# Changing a nanobody against a YCII-related domain-containing protein

The target was a YCII-related domain-containing protein from Actinomycetes.

Target sequence: MKYVLLFVDTEQFAADLEAMSPADRDRAFERVDAWMAEHAGVIRGGSKLQGPHTATTVRLDAPEPIVTDGPFVEGKEVVSGYLEVDVADLDEALRMVRGWPGCPVVEIRPLES

Starting nanobody, numbered sequentially rather than by an antibody scheme: ELQLVESGGGLVQAGGSLTVSCAASGFTGRVLFSGWSRQAPGKERELVAGINKNGKITYADTVKGRFTISRDNAKNTLYLQMNSLKPEDTAMYYCARLVRLGSGTWNVYDYWGQGTQVTVSG

In silico complex, binder last:
Amino acid sequence: MKYVLLFVDTEQFAADLEAMSPADRDRAFERVDAWMAEHAGVIRGGSKLQGPHTATTVRLDAPEPIVTDGPFVEGKEVVSGYLEVDVADLDEALRMVRGWPGCPVVEIRPLES
Amino acid sequence: ELQLVESGGGLVQAGGSLTVSCAASGFTGRVLFSGWSRQAPGKERELVAGINKNGKITYADTVKGRFTISRDNAKNTLYLQMNSLKPEDTAMYYCARLVRLGSGTWNVYDYWGQGTQVTVSG
Repeated sequence: MKYVLLFVDTEQFAADLEAMSPADRDRAFERVDAWMAEHAGVIRGGSKLQGPHTATTVRLDAPEPIVTDGPFVEGKEVVSGYLEVDVADLDEALRMVRGWPGCPVVEIRPLES
Repeated sequence: ELQLVESGGGLVQAGGSLTVSCAASGFTGRVLFSGWSRQAPGKERELVAGINKNGKITYADTVKGRFTISRDNAKNTLYLQMNSLKPEDTAMYYCARLVRLGSGTWNVYDYWGQGTQVTVSG
């Protein structure tokens, strides 16, 4: 069964990342790589996203499109990356996410079909 | 172009041995995992064996003690030595890699080969 993992940064996590030395940042990437290597049999792909200030939002429910800078919802929790995973069920997805060494919030959403 | 090419499949009698190989080319970035999956007709694909970036090897319970995964980094080639083969080992065998592309960020991509057929008779 396929799920998307949405990785969500809090304000505190974003601040902690900004304060990291280059050496600490390298260690954090190694922990993420180790987690991905452990679960590699079920990972299908994904990416880390740039910050929400790089987003462009288009609203198509008006007679003409409305284009604004920034994310569609201005909030303190921000999606910063995603992975597609193919696991047996939600319990397996939850066990996988429990070991995630990065950001403090992960949303698990099943793919349609 | 990023490519994984499996070879070495064939017909073998139960109890026999076979080695399949996977040649990789065109890869740039960090290889997080290299492995073998298999798919029998009417069944879901299952991970058989893998080596992660730290050299940790894992096997499915169904093949443990019979199959050996190895790699030759100089030839960029992954191997699966299959001993004591059983009819239930009959499947298409796929080589796979999980790769992190880019420096200072992560884009993770799952690459697969076309597969090589292993058929165990008897």

All structures and outcomes here are a model's predictions, plausible but untested by experiment.

## N54Y

The binder's Asn54, in CDR2, had no lasting contact with the target. Replacing it with tyrosine was predicted to improve binding, and this mutant became the incumbent, the design to build on and beat.

Tyr54 lay against the target's helical Ala34 and Ala37, whose small side chains probably left room for a flat ring. Nearby, binder Lys53 traded packing against target Asp33 for a salt bridge to it, while binder Leu32 lost touch with Ala37.

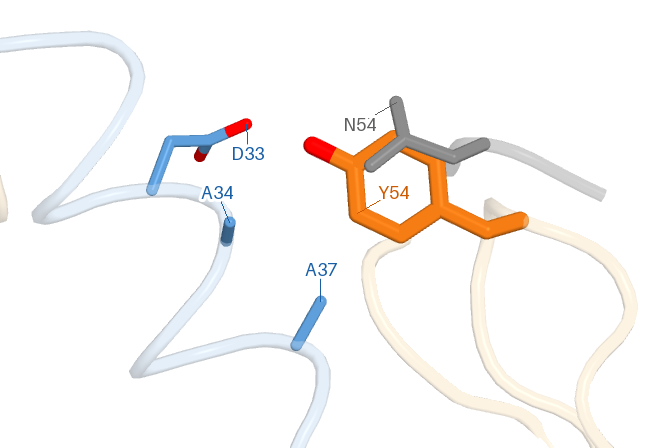
N54Y, with the old side chain gray, the new one orange and target residues Asp33, Ala34 and Ala37 blue. Each close-up shows one of several predicted models, with close polar atoms joined by dashes; only those that persist from model to model count as bonds in the text.

## F33L

Phe33, in the binder's CDR1, rested on the target's Ala40 and Gly41. Leucine here was predicted to be very harmful. No reliable binding arrangement emerged, suggesting that a branched hydrophobic side chain could not substitute for the ring.

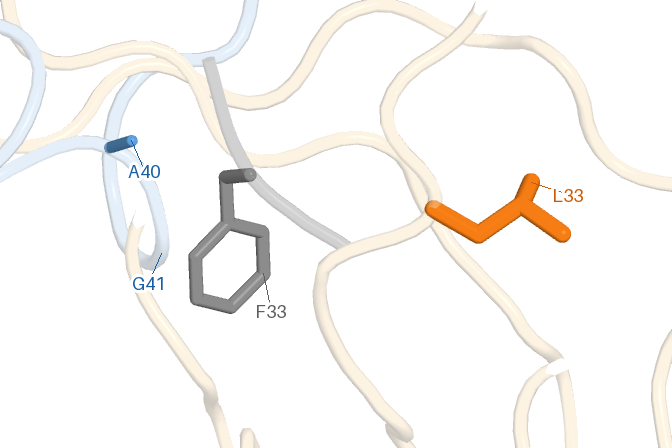
F33L overlaid on the incumbent's pose, with target Ala40 and Gly41.

## F33V

Valine was next to replace the same phenylalanine over target Ala40 and Gly41. The change was predicted to impair binding severely, so Phe33 stayed. The nanobody's placement was again uncertain, and valine may have been too short to cover the patch.

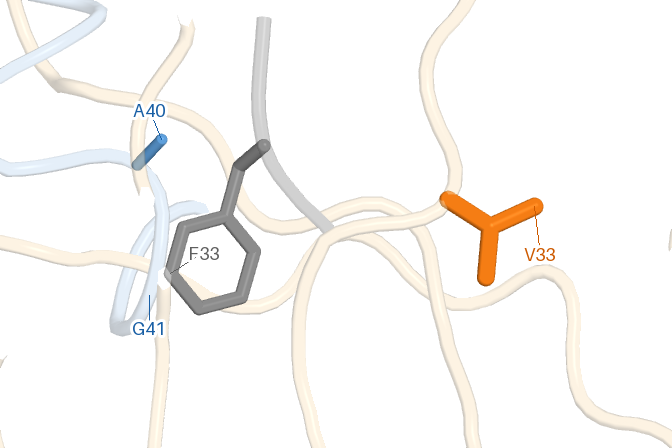
F33V overlaid on the incumbent's pose, with target Ala40 and Gly41.

## Y54R

This mutant put arginine in place of the tyrosine covering target Ala34 and Ala37. It was predicted to be strongly harmful and was dropped. There was no convincing complex to inspect, but a flexible, charged side chain plausibly made a poor partner for two methyl groups.

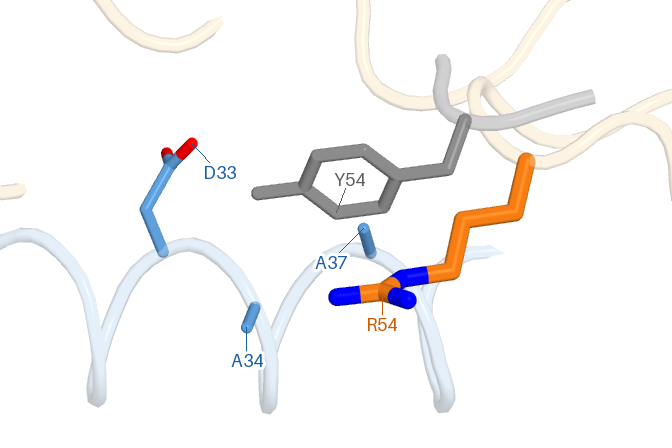
Y54R beside target Asp33, Ala34 and Ala37.

## R100K

In CDR3, Arg100 both leaned against target Asp33 and formed a salt bridge with it. Lysine was predicted to be harmless but no better, so arginine remained. Lys100 kept the bridge without the packing, which suggested that the positive charge mattered most.

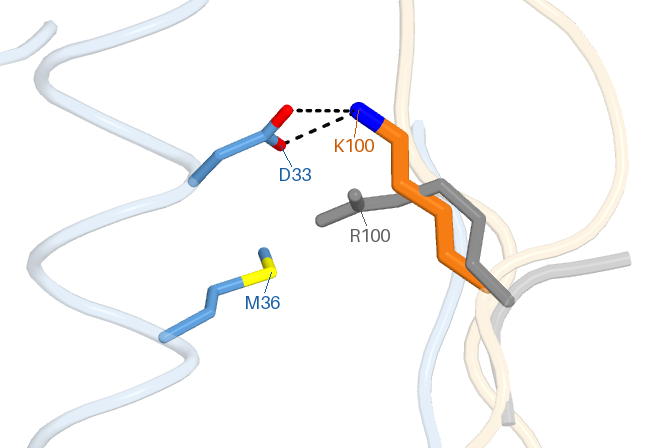
R100K with target Asp33 and Met36.

## V108T

The binder's Val108 sat against the target's strand residues Gly45 and Gly46, sharing a backbone hydrogen bond with the latter. Threonine was predicted to impair binding and was not kept.

Thr108 preserved that bond and added another to the Gly46 backbone, but its packing shifted to target Met36. Binder Lys56 also lost its salt bridge to target Glu38. The extra hydrogen bond may not have repaid the cost of taking a hydroxyl out of water.

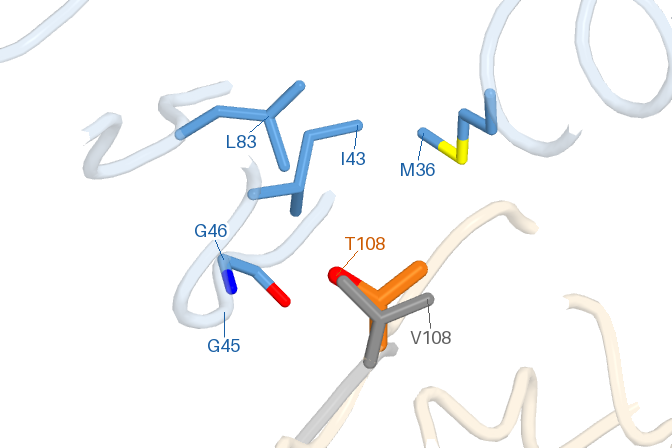
V108T among target Met36, Ile43, Gly45, Gly46 and Leu83.

## F33W

Phe33, still lying over target Ala40 and Gly41, was changed to tryptophan. This was predicted to be helpful, giving a new incumbent.

Trp33 covered the same residues, and binder Asp110 gained a backbone hydrogen bond to target Arg44. Together with the leucine and valine results, this pointed to a preference for a broad aromatic face, which can lie close to the backbone that glycine leaves exposed.

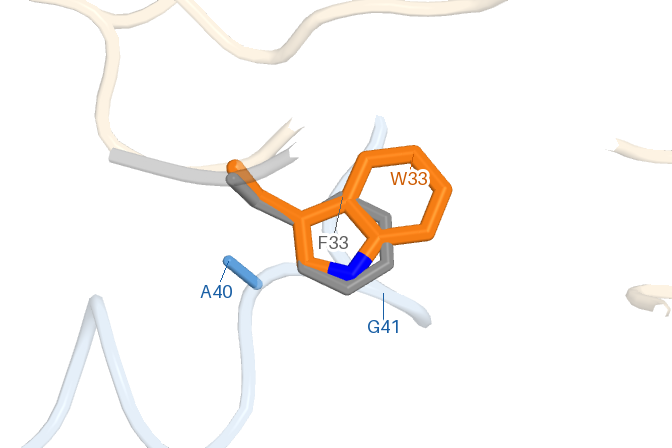
F33W beside target Ala40 and Gly41.

## G102D/D110T

Two CDR3 residues changed together: Gly102, which had no persistent target contact, and Asp110, which touched target Arg44 and bonded to it backbone to backbone. The pair was predicted to improve binding, and both changes were carried forward.

Asp102 found no steady partner either. Thr110 retained the Arg44 contacts and added a hydrogen bond to the backbone of target Ile43, although binder Asn52 lost one to the backbone of target Ala37. The new bond was a plausible source of the gain, but neither change was tried alone.

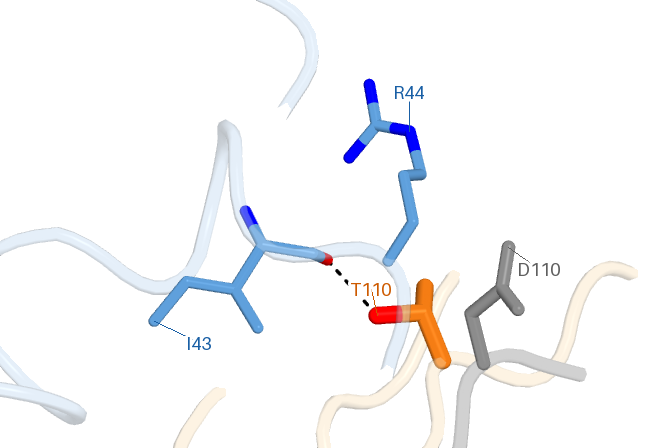
D110T with target Ile43 and Arg44.

## T110M

Methionine replaced the threonine that engaged target Ile43 and Arg44. The change was predicted to be harmful, and the incumbent stood.

Met110 held on to Arg44 but lost the Ile43 hydrogen bond, consistent with a role for threonine's hydroxyl. Binder Arg100 and Trp112 also came away from target Phe29 and Arg44, respectively, while binder Leu32 gained contact with target Asp33.

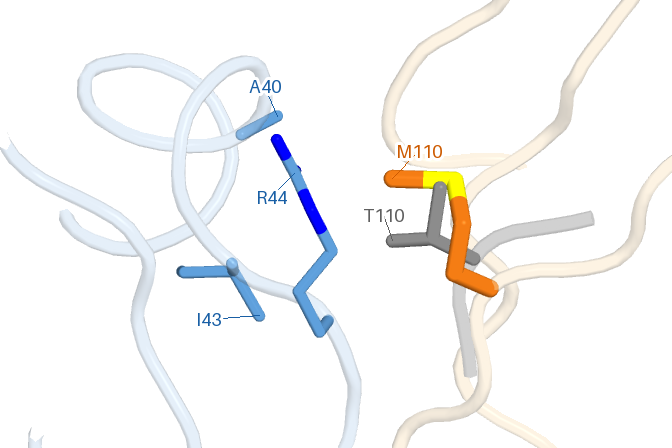
T110M near target Ala40, Ile43 and Arg44.

## N107D

The binder's Asn107 rested against target Ser47. Aspartate was predicted to leave binding about the same and was not adopted. Asp107 hydrogen-bonded to Ser47, but its neighbor Trp106 lost packing against target Phe7, Met36 and Ser47, so the gain and losses may have canceled.

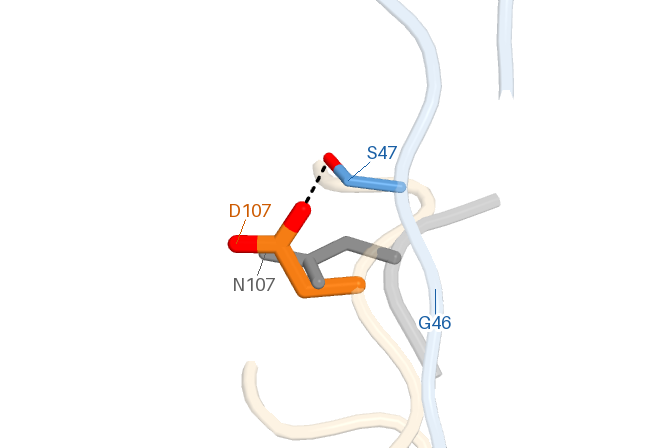
N107D beside target Gly46 and Ser47.

## R100K/T110N

This mutant altered Arg100, which touched target Phe29 and paired with Asp33, and Thr110, which bonded to the backbone of target Ile43 and Arg44. The combination was predicted to impair binding badly and was discarded.

Lys100 kept the salt bridge but lay against Asp33 instead of Phe29. Asn110 still bonded to Ile43 and touched Arg44, yet lost the backbone bond to the latter. Because R100K alone had been neutral, T110N was the likelier cause, although that earlier comparison used a different incumbent.

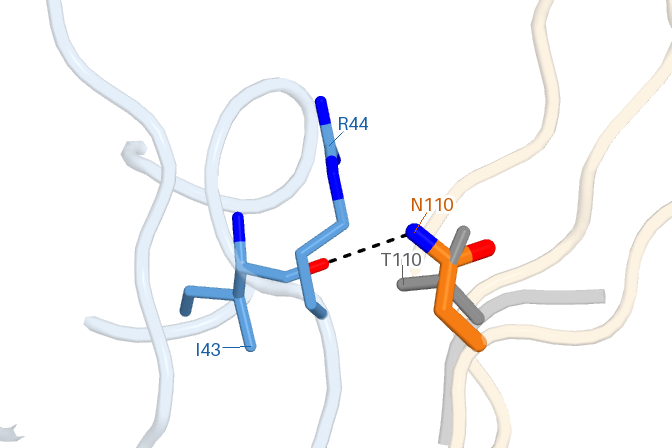
T110N with target Ile43 and Arg44.

## N52W

Asn52, in CDR2, sat against target Ala37. Swapping it for tryptophan was predicted to be highly harmful, and asparagine stayed. The mutant could not be placed on the target with confidence, perhaps because the large ring had no room so close to the helix.

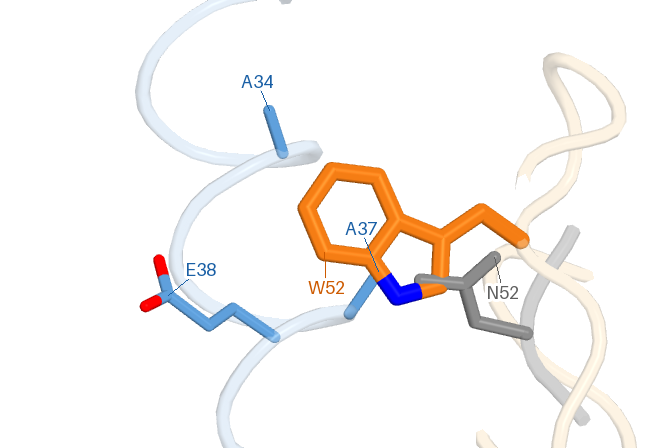
N52W near target Ala34, Ala37 and Glu38.

## W33E

Glutamate took the place of the tryptophan covering target Ala40 and Gly41. It was predicted to impair binding sharply, leaving Trp33 in place. As with the other nonaromatic residues tried here, no dependable complex resulted. Glutamate probably both removed the flat surface and brought a charge that this patch could not satisfy.

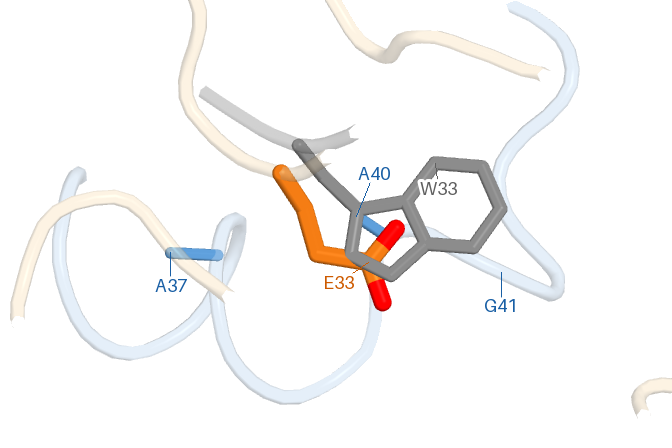
W33E beside target Ala37, Ala40 and Gly41.

## R30S

The binder's Arg30 had formed salt bridges with target Glu30 and Asp33 in the starting design, but by now only grazed Asp33. Shortening it to serine was predicted to be helpful, and the mutant took over as incumbent.

Ser30 made no stable contact, and binder Trp106 lost its packing against target Trp100. These contacts did not explain the gain.

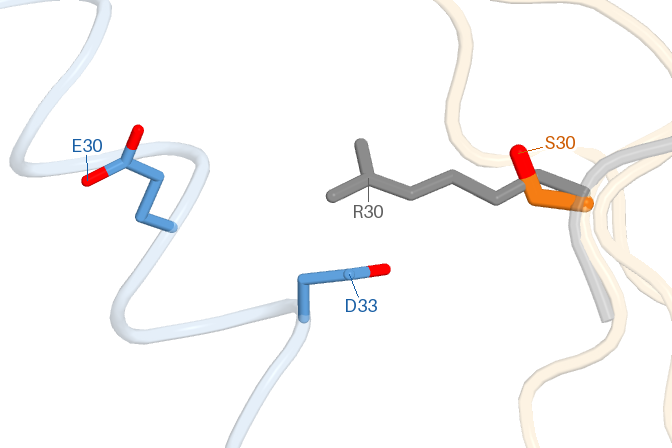
R30S with target Glu30 and Asp33.

## Y109L

Tyr109, in CDR3, only brushed the target's Arg44 and Gly45. Leucine was predicted to improve binding and joined the incumbent. It touched the same residues just as lightly, so any benefit may have been indirect, perhaps through the shape of the loop.

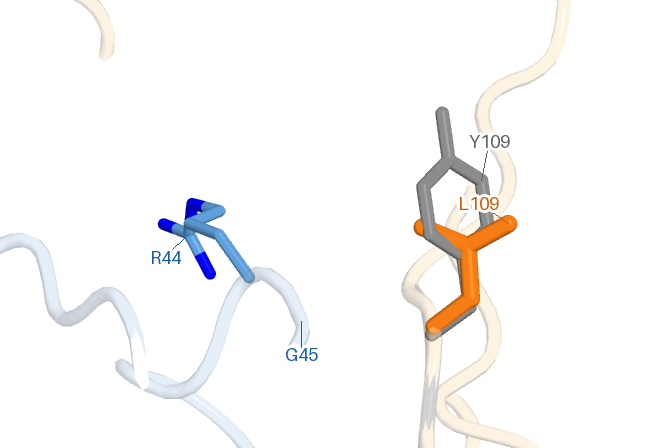
Y109L beside target Arg44 and Gly45.

## L98N/G104R

This pair replaced Leu98, which nestled against target Ala40 and Ile43, and Gly104, which scarcely reached target Phe29. Together the changes were predicted to be very harmful, and neither was kept.

No trustworthy arrangement of the complex emerged. A polar amide may have spoiled leucine's hydrophobic contact, or arginine may have strained a loop that needed glycine. The two effects could not be separated.

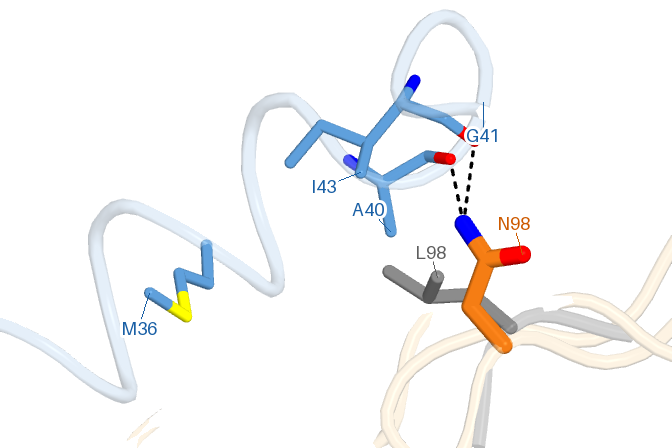
L98N among target Met36, Ala40, Gly41 and Ile43.

## L109R

Leu109, in glancing contact with target Arg44 and Gly45, became arginine. The change was predicted to impair binding, so leucine was retained.

Arg109 stayed equally peripheral, and binder Trp106 gained a contact with target Tyr82. Neither accounted for the decline, though repulsion from the positively charged Arg44 was a possibility.

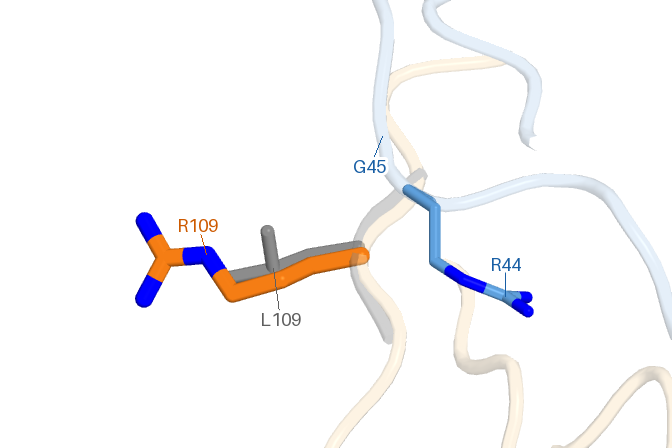
L109R beside target Arg44 and Gly45.

## R30S/F33W/N54Y/G102D/Y109L/D110T

The best design carried these six changes. It was predicted to bind far better than the starting nanobody, and its interface was modeled with confidence.

Final sequence: ELQLVESGGGLVQAGGSLTVSCAASGFTGSVLWSGWSRQAPGKERELVAGINKYGKITYADTVKGRFTISRDNAKNTLYLQMNSLKPEDTAMYYCARLVRLDSGTWNVLTYWGQGTQVTVSG

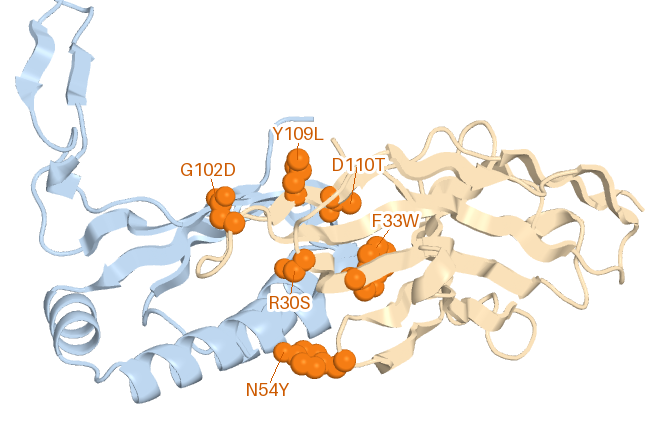
The final complex, with the target pale blue, the binder pale orange and side chains that differ from the start as orange spheres.

Along the target's helical surface, the predictions favored aromatic rings over small residues: binder Trp33 on Ala40 and Gly41, and Tyr54 on Ala34 and Ala37. A compact Asn52 fitted against Ala37, and hydrophobic Leu98 met Ala40 and Ile43. Positive binder side chains matched the target's acids, with Lys53 and Arg100 at Asp33 and Lys56 at Glu38.

Along the target's strand, they favored a CDR3 that paired backbone to backbone, with nonpolar Val108 at Gly46 and small, hydroxyl-bearing Thr110 at Arg44, also bonding to Ile43. Binder Trp106 was never varied, but sat among target residues including Phe7, Val32, Met36 and Leu83. At the binder's margins, serine was preferred at position 30 and leucine at 109.

The predictions argued against nonaromatic residues at binder position 33, tryptophan at 52, arginine at 54 or 109, threonine at 108 and methionine at 110. Asparagine at 98 or 110 and arginine at 104 were also suspect, though each was tried only alongside another change.